Researcher: The target is the molybdopterin synthase sulfur carrier subunit from Tissierellia: MKVEVRYFATLRSKGIKKETIELPNEMQVSELLEKLNIKDEDVAILLVNGIITTSDTIIQDKDTISLFPPVGGG
The starting antibody Fv is: VH: EVKLVESEGGLVQPGSSMKFSCTASGFTFSDSNMAWVRQVPGKGLEWVANILVIENLIDYLDSLKSRFIISRDNAKNILYLQMSSLKSEDTATYYCARLRGYFSLDYWGQGTTLTVSS VL: DIVMTQSQKFMSTSVGDRVSVTCKASQNRSKYLAWYQQKPGQSPKALIYSISTRFSGVPDRFTGSGSGTDFTLTINNVQSEDLAYFCQQSSYARFTFGGGTKLEIK
Where do they meet?

Modeller: The target offers an acidic stretch, D40, E41 and D42, and a largely hydrophobic surface including A44, I45, L46, L47, I52, F68 and P70. Light-chain loops face the acidic stretch, while heavy-chain loops cover much of the hydrophobic surface. Numbering is sequential along each chain. All structures and binding outcomes here are computed, with none measured. Each variant is compared with the template, the best design so far.

Researcher: What happens with light-chain Y to P at position 49 together with Y to N at position 92?

Modeller: Light-chain Y49 rests against target G73. Light-chain Y92 hydrogen-bonds to target D40 and nestles against D40, V43, L46, T54 and S55. The predicted effect is negative. No reliable placement emerges, so the new contacts are unknown. Losing the broadly engaged ring could be responsible, as could putting proline in the framework.

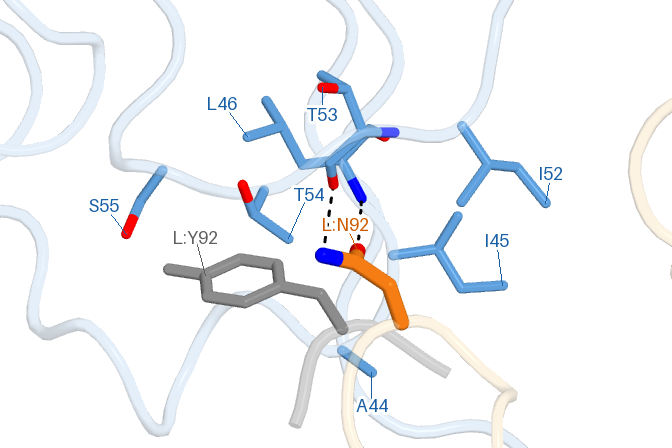
Light-chain Y to N at position 92, with the old side chain gray, the new one orange, and target residues including L46, T54 and S55 blue. Each close-up shows one of several predicted models, with close polar atoms joined by dashes; the description keeps to bonds found in a majority of the models.

Researcher: And heavy-chain D to W at position 59?

Modeller: The aspartate lies against target I52. Here the predicted effect is neutral, and the template stays. Tryptophan keeps I52 and reaches I45. Heavy-chain E55 gains target F8, while heavy-chain L57 leaves L47 for I45 and F68. The rearrangement apparently brings no net benefit.

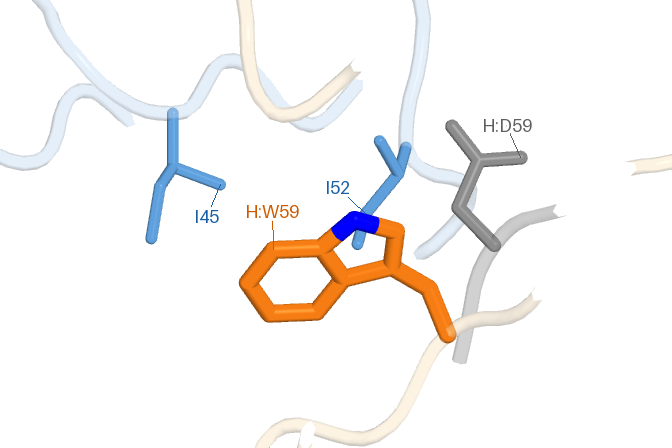
Heavy-chain D to W at position 59, with target I45 and I52.

Researcher: What about heavy-chain F to H at position 103?

Modeller: This CDR-H3 phenylalanine covers target A44 and I45. The substitution has a positive predicted effect and enters the template. Histidine sits against target P70, while heavy-chain Y102 moves from P70 to A44 and I45. Heavy-chain R100 gains a hydrogen bond to the target's G73 backbone, and light-chain Y32 loses A44. The smaller, more polar ring may let the neighbouring aromatics exchange places for a better fit.

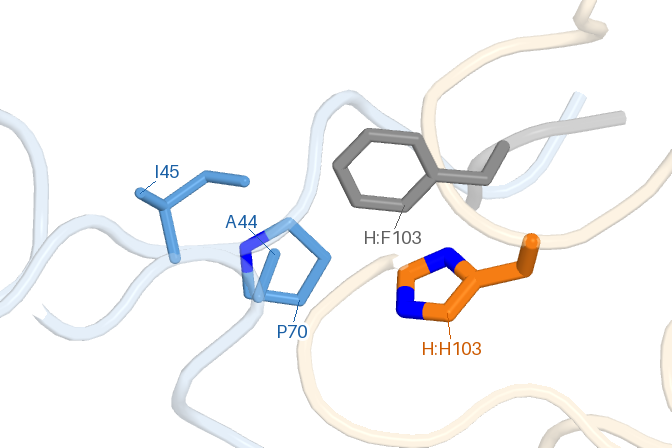
Heavy-chain F to H at position 103, with target A44, I45 and P70.

Researcher: How does light-chain Y to K at position 32 fare?

Modeller: The tyrosine contacts target E41 and P70 and hydrogen-bonds to the E41 backbone. Its replacement has a negative predicted effect. Lysine bonds to the backbones of D40 and V43 instead. Light-chain K31 loses its packing against E41 and its salt bridge to D42, and heavy-chain H103 shifts from P70 to A44. Although lysine complements the site's charge, the ring probably helps position its neighbours.

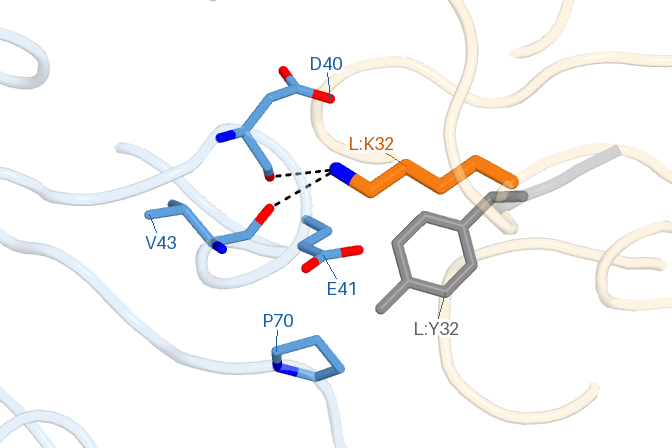
Light-chain Y to K at position 32, with target D40, E41, V43 and P70.

Researcher: Suppose the light chain takes S to F at position 91 and Y to N at position 92.

Modeller: The serine has no lasting target contact, while the tyrosine still bonds to target D40 and lies among V43, L46, T54 and S55. The predicted effect is strongly negative, and the complex cannot be placed with confidence. Removing the tyrosine is again a plausible cause, but the bulky phenylalanine may also contribute.

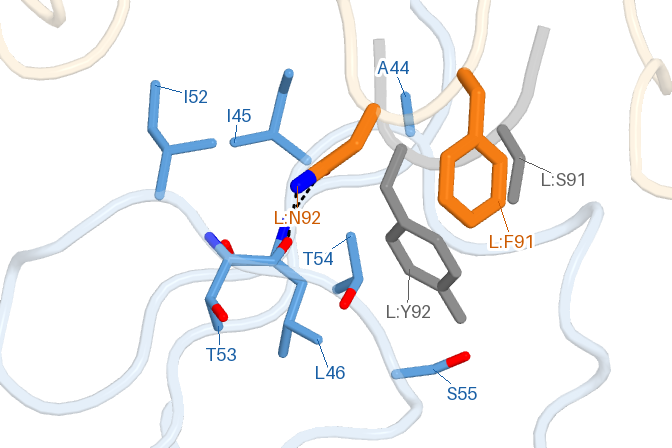
Light-chain S to F at position 91 and Y to N at position 92, with target residues including L46, T54 and S55.

Researcher: What of light-chain S to A at position 90 with A to V at position 93?

Modeller: This serine makes no steady contact either, and the alanine now only grazes target A44 and I45. Together the substitutions have a positive predicted effect, and both are carried forward. Their own contacts are unchanged. Heavy-chain Y102 gains target P70 and loses V71, and heavy-chain R100 loses its bond to G73. These contacts do not explain the gain. The shape of CDR-L3 may matter, but neither substitution can take the credit alone.

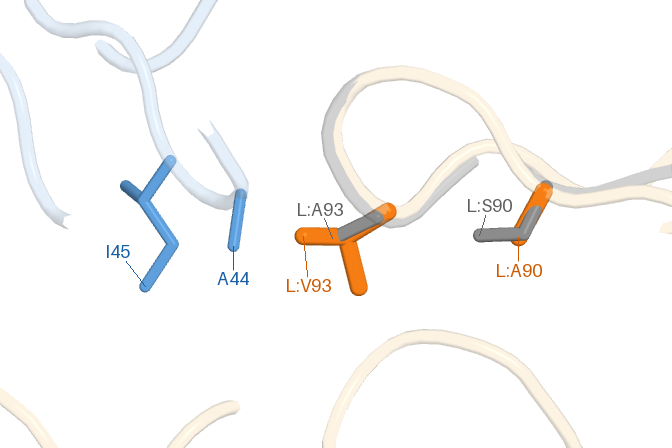
Light-chain S to A at position 90 and A to V at position 93, with target A44 and I45.

Researcher: And light-chain N to I at position 28?

Modeller: The asparagine just brushes target E41. For this variant the predicted effect is negative. Isoleucine has no steady target contact, although light-chain R29 gains a salt bridge to E41, light-chain Y92 reaches A44 and heavy-chain Y102 regains V71. Those gains leave the decline unexplained. A polar residue may simply suit this loop position better.

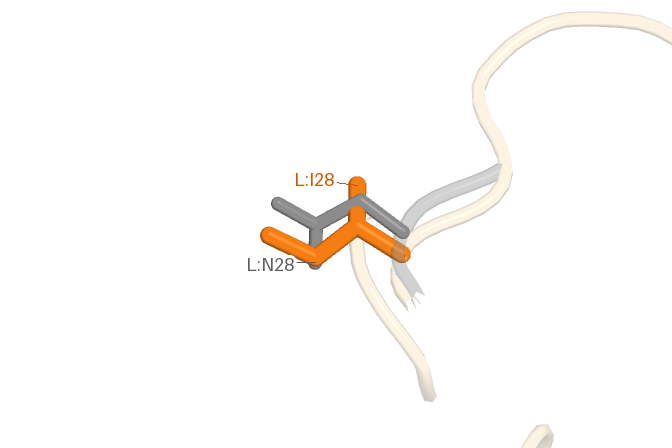
Light-chain N to I at position 28, with no target residue close enough to be drawn.

Researcher: What follows from heavy-chain E to L at position 55 plus light-chain Y to L at position 92?

Modeller: The glutamate lightly touches target L47 and F68, and the tyrosine holds its place among D40, V43, L46, T54 and S55. The pair has a strongly negative predicted effect, with no dependable arrangement to inspect. Leucine cannot supply the tyrosine's side-chain hydrogen bond, which may matter, but either substitution could be costly.

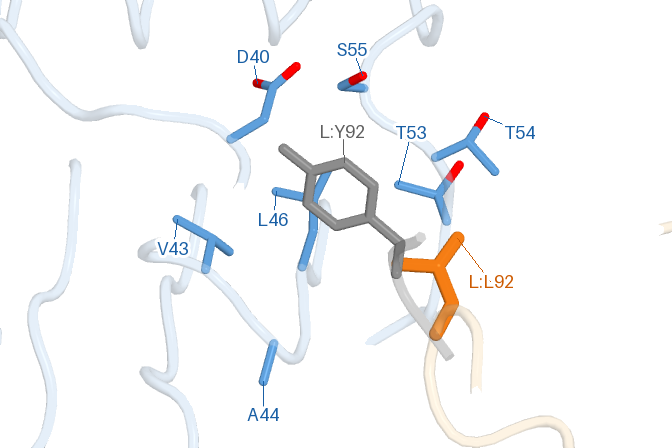
Light-chain Y to L at position 92, with target residues including D40, V43, L46 and S55.

Researcher: How about heavy-chain I to L at position 54?

Modeller: Isoleucine leans against target F68. The predicted effect comes out negative. Leucine keeps F68 and adds I45, and light-chain Y32 gains packing and a backbone hydrogen bond at target E41. The contacts offer no clear cause, though isoleucine's branching near the backbone may suit CDR-H2 better.

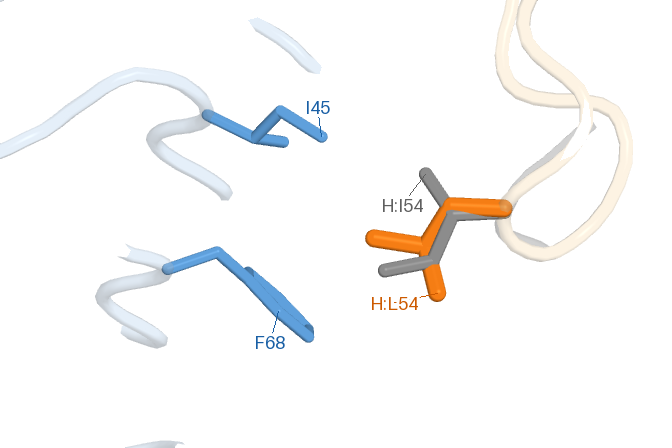
Heavy-chain I to L at position 54, with target I45 and F68.

Researcher: And heavy-chain E to T at position 55?

Modeller: That glutamate only skims target L47 and F68. The predicted effect is negative by a large margin, and the binding arrangement becomes uncertain. Such faint contacts cannot account for this. Glutamate may support the loop's shape or charge balance, which would also fit the earlier variant with leucine here.

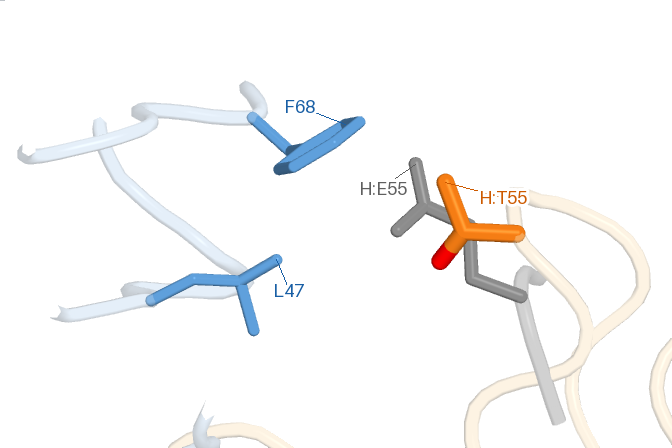
Heavy-chain E to T at position 55, with target L47 and F68.

Researcher: What about light-chain Y to R at position 32 with Y to L at position 92?

Modeller: In this template, light-chain Y32 lies against target P70, and light-chain Y92 retains its D40 hydrogen bond and surrounding packing. Replacing both has a strongly negative predicted effect. No trustworthy placement results. Flat aromatic surfaces probably fit these spots better, though the two losses cannot be separated.

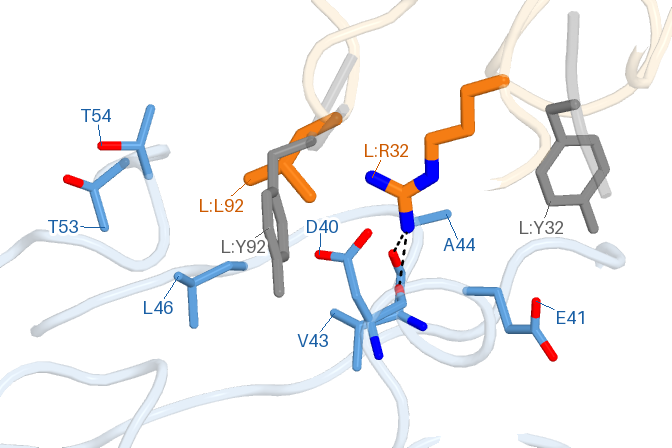
Light-chain Y to R at position 32 and Y to L at position 92, with target residues including D40, E41, V43 and L46.

Researcher: What does heavy-chain L to H at position 99 do?

Modeller: The leucine has no persistent contact with the target. Its substitution gives a strongly negative predicted effect, leaving the new contacts unresolved. Leucine may support CDR-H3 from within the antibody, where a polar ring could fit poorly.

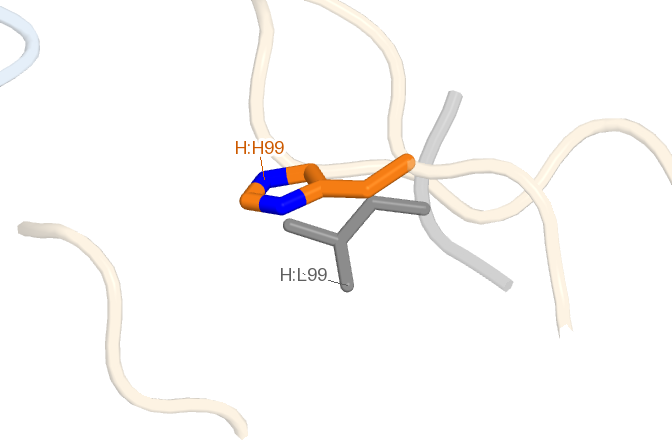
Heavy-chain L to H at position 99, with no target residue near enough to be drawn.

Researcher: And light-chain V to S at position 93?

Modeller: Valine makes glancing contact with target A44 and I45. The predicted effect is strongly negative. Serine forms a backbone-to-backbone hydrogen bond with A44, heavy-chain E55 and L57 settle against F68 and I45 respectively, and light-chain Y32 bonds to the E41 backbone. However, light-chain K31 loses its salt bridge to D42. That loss, or the loss of nonpolar support for CDR-L3, may outweigh the additions.

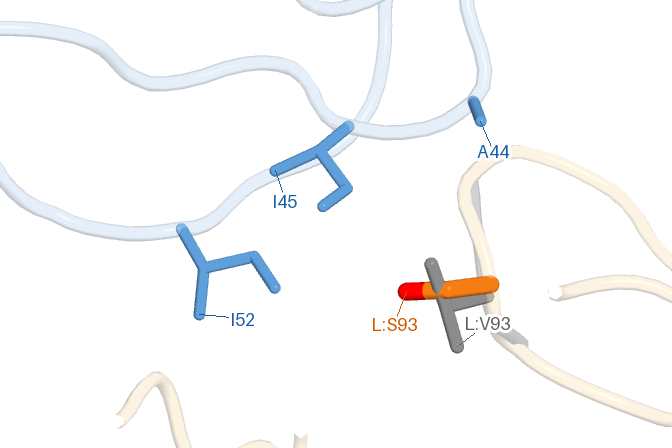
Light-chain V to S at position 93, with target A44, I45 and I52.

Researcher: How does light-chain S to R at position 91 fare?

Modeller: The serine now makes faint contact with target D40. The predicted effect is positive, so arginine joins the template. It forms a salt bridge with D40 and a hydrogen bond with S55, while light-chain R29 gains a salt bridge to E41. Its length and charge probably let it engage groups that serine can hardly reach.

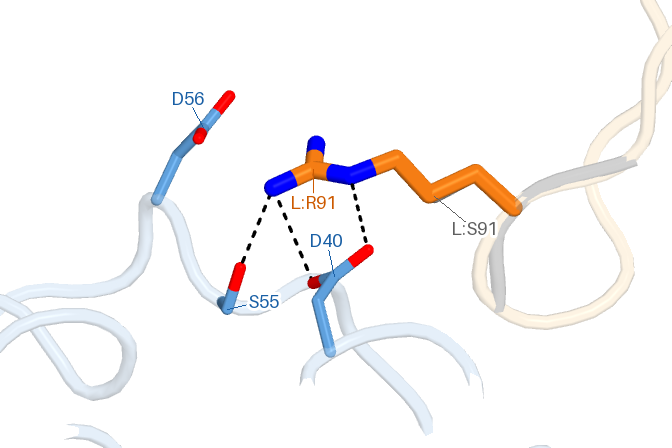
Light-chain S to R at position 91, with target D40, S55 and D56.

Researcher: What about heavy-chain R to D at position 100 with light-chain R to S at position 91?

Modeller: Heavy-chain R100 grazes target G73, and light-chain R91 engages D40 and S55. For the pair, the predicted effect is negative. Aspartate only brushes target G73 and G74, and serine scarcely reaches D40. Target E41 loses its links to light-chain R29 and a backbone hydrogen bond from light-chain S30, though it gains a bond from light-chain Y32. Giving up the salt bridges probably hurts, and the aspartate's share is unclear.

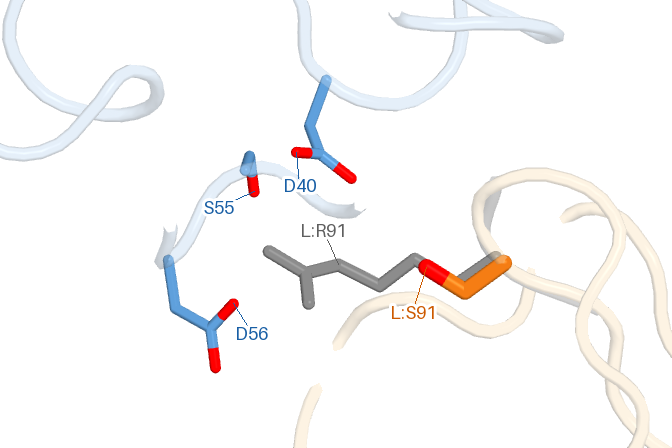
Light-chain R to S at position 91, with target D40, S55 and D56.

Researcher: And light-chain K to H at position 31?

Modeller: Lysine forms a salt bridge with target D42, lies against E41 and hydrogen-bonds to it through its own backbone. This variant's predicted effect is negative. Histidine still touches and hydrogen-bonds to E41 but has no bridge to D42. Light-chain R29 and S30 lose the same E41 links as before, while light-chain Y32 gains its bond to the E41 backbone. A shorter, mostly uncharged side chain seems less suited to this acidic stretch.

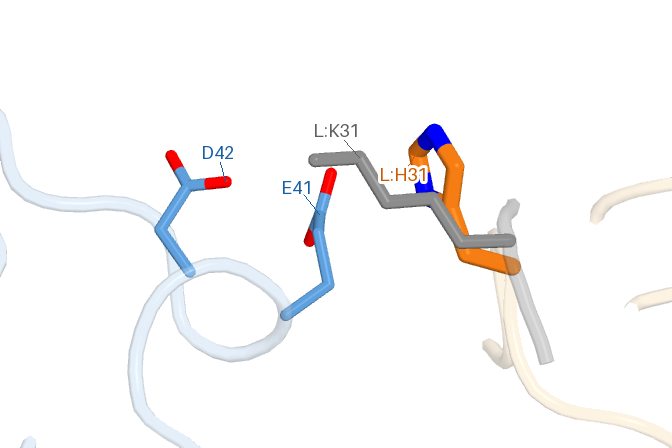
Light-chain K to H at position 31, with target E41 and D42.

Researcher: Which design is best overall?

Modeller: It carries heavy-chain H103 and light-chain A90, R91 and V93. Relative to the start, the predicted effect is strongly positive, and the interface is modelled with confidence. Its sequence is: VH: EVKLVESEGGLVQPGSSMKFSCTASGFTFSDSNMAWVRQVPGKGLEWVANILVIENLIDYLDSLKSRFIISRDNAKNILYLQMSSLKSEDTATYYCARLRGYHSLDYWGQGTTLTVSS VL: DIVMTQSQKFMSTSVGDRVSVTCKASQNRSKYLAWYQQKPGQSPKALIYSISTRFSGVPDRFTGSGSGTDFTLTINNVQSEDLAYFCQQARYVRFTFGGGTKLEIK

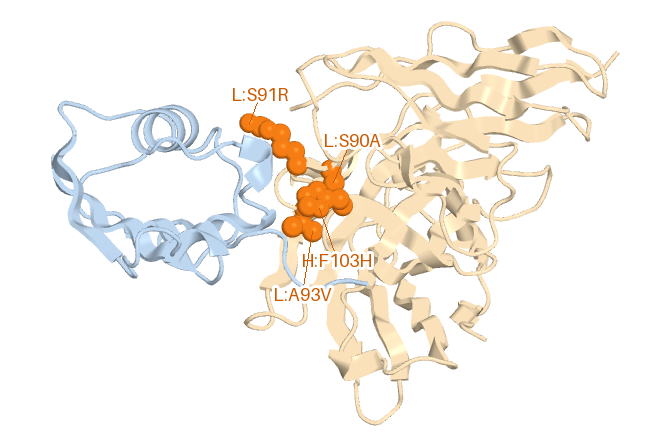
The whole final complex, with the target pale blue, the binder pale orange and the side chains that differ from the start as orange spheres.

Researcher: What does this target want from a binder?

Modeller: The predictions favor long, positively charged side chains at particular places along the acidic stretch: light-chain R29 for target D40 and E41, K31 for D42, and R91 for D40 and nearby S55. They favor tyrosine at light-chain position 32, against target P70, and at position 92, spanning D40, V43, L46, T54 and S55, although the evidence for position 92 comes only from paired substitutions.

On the hydrophobic surface, the favored design sets aliphatic heavy-chain L52, I54 and L57 against target I45, F68 and L47 respectively. Rings complete the cover, with heavy-chain Y102 on A44 and I45 and heavy-chain H103 on P70.

The predictions also favor keeping heavy-chain E55 and L99 and light-chain N28 and V93, despite their scant target contact. They disfavor trading interface tyrosines for charged or smaller residues, giving up salt bridges, and choosing a substitution merely because it looks conservative or adds contacts.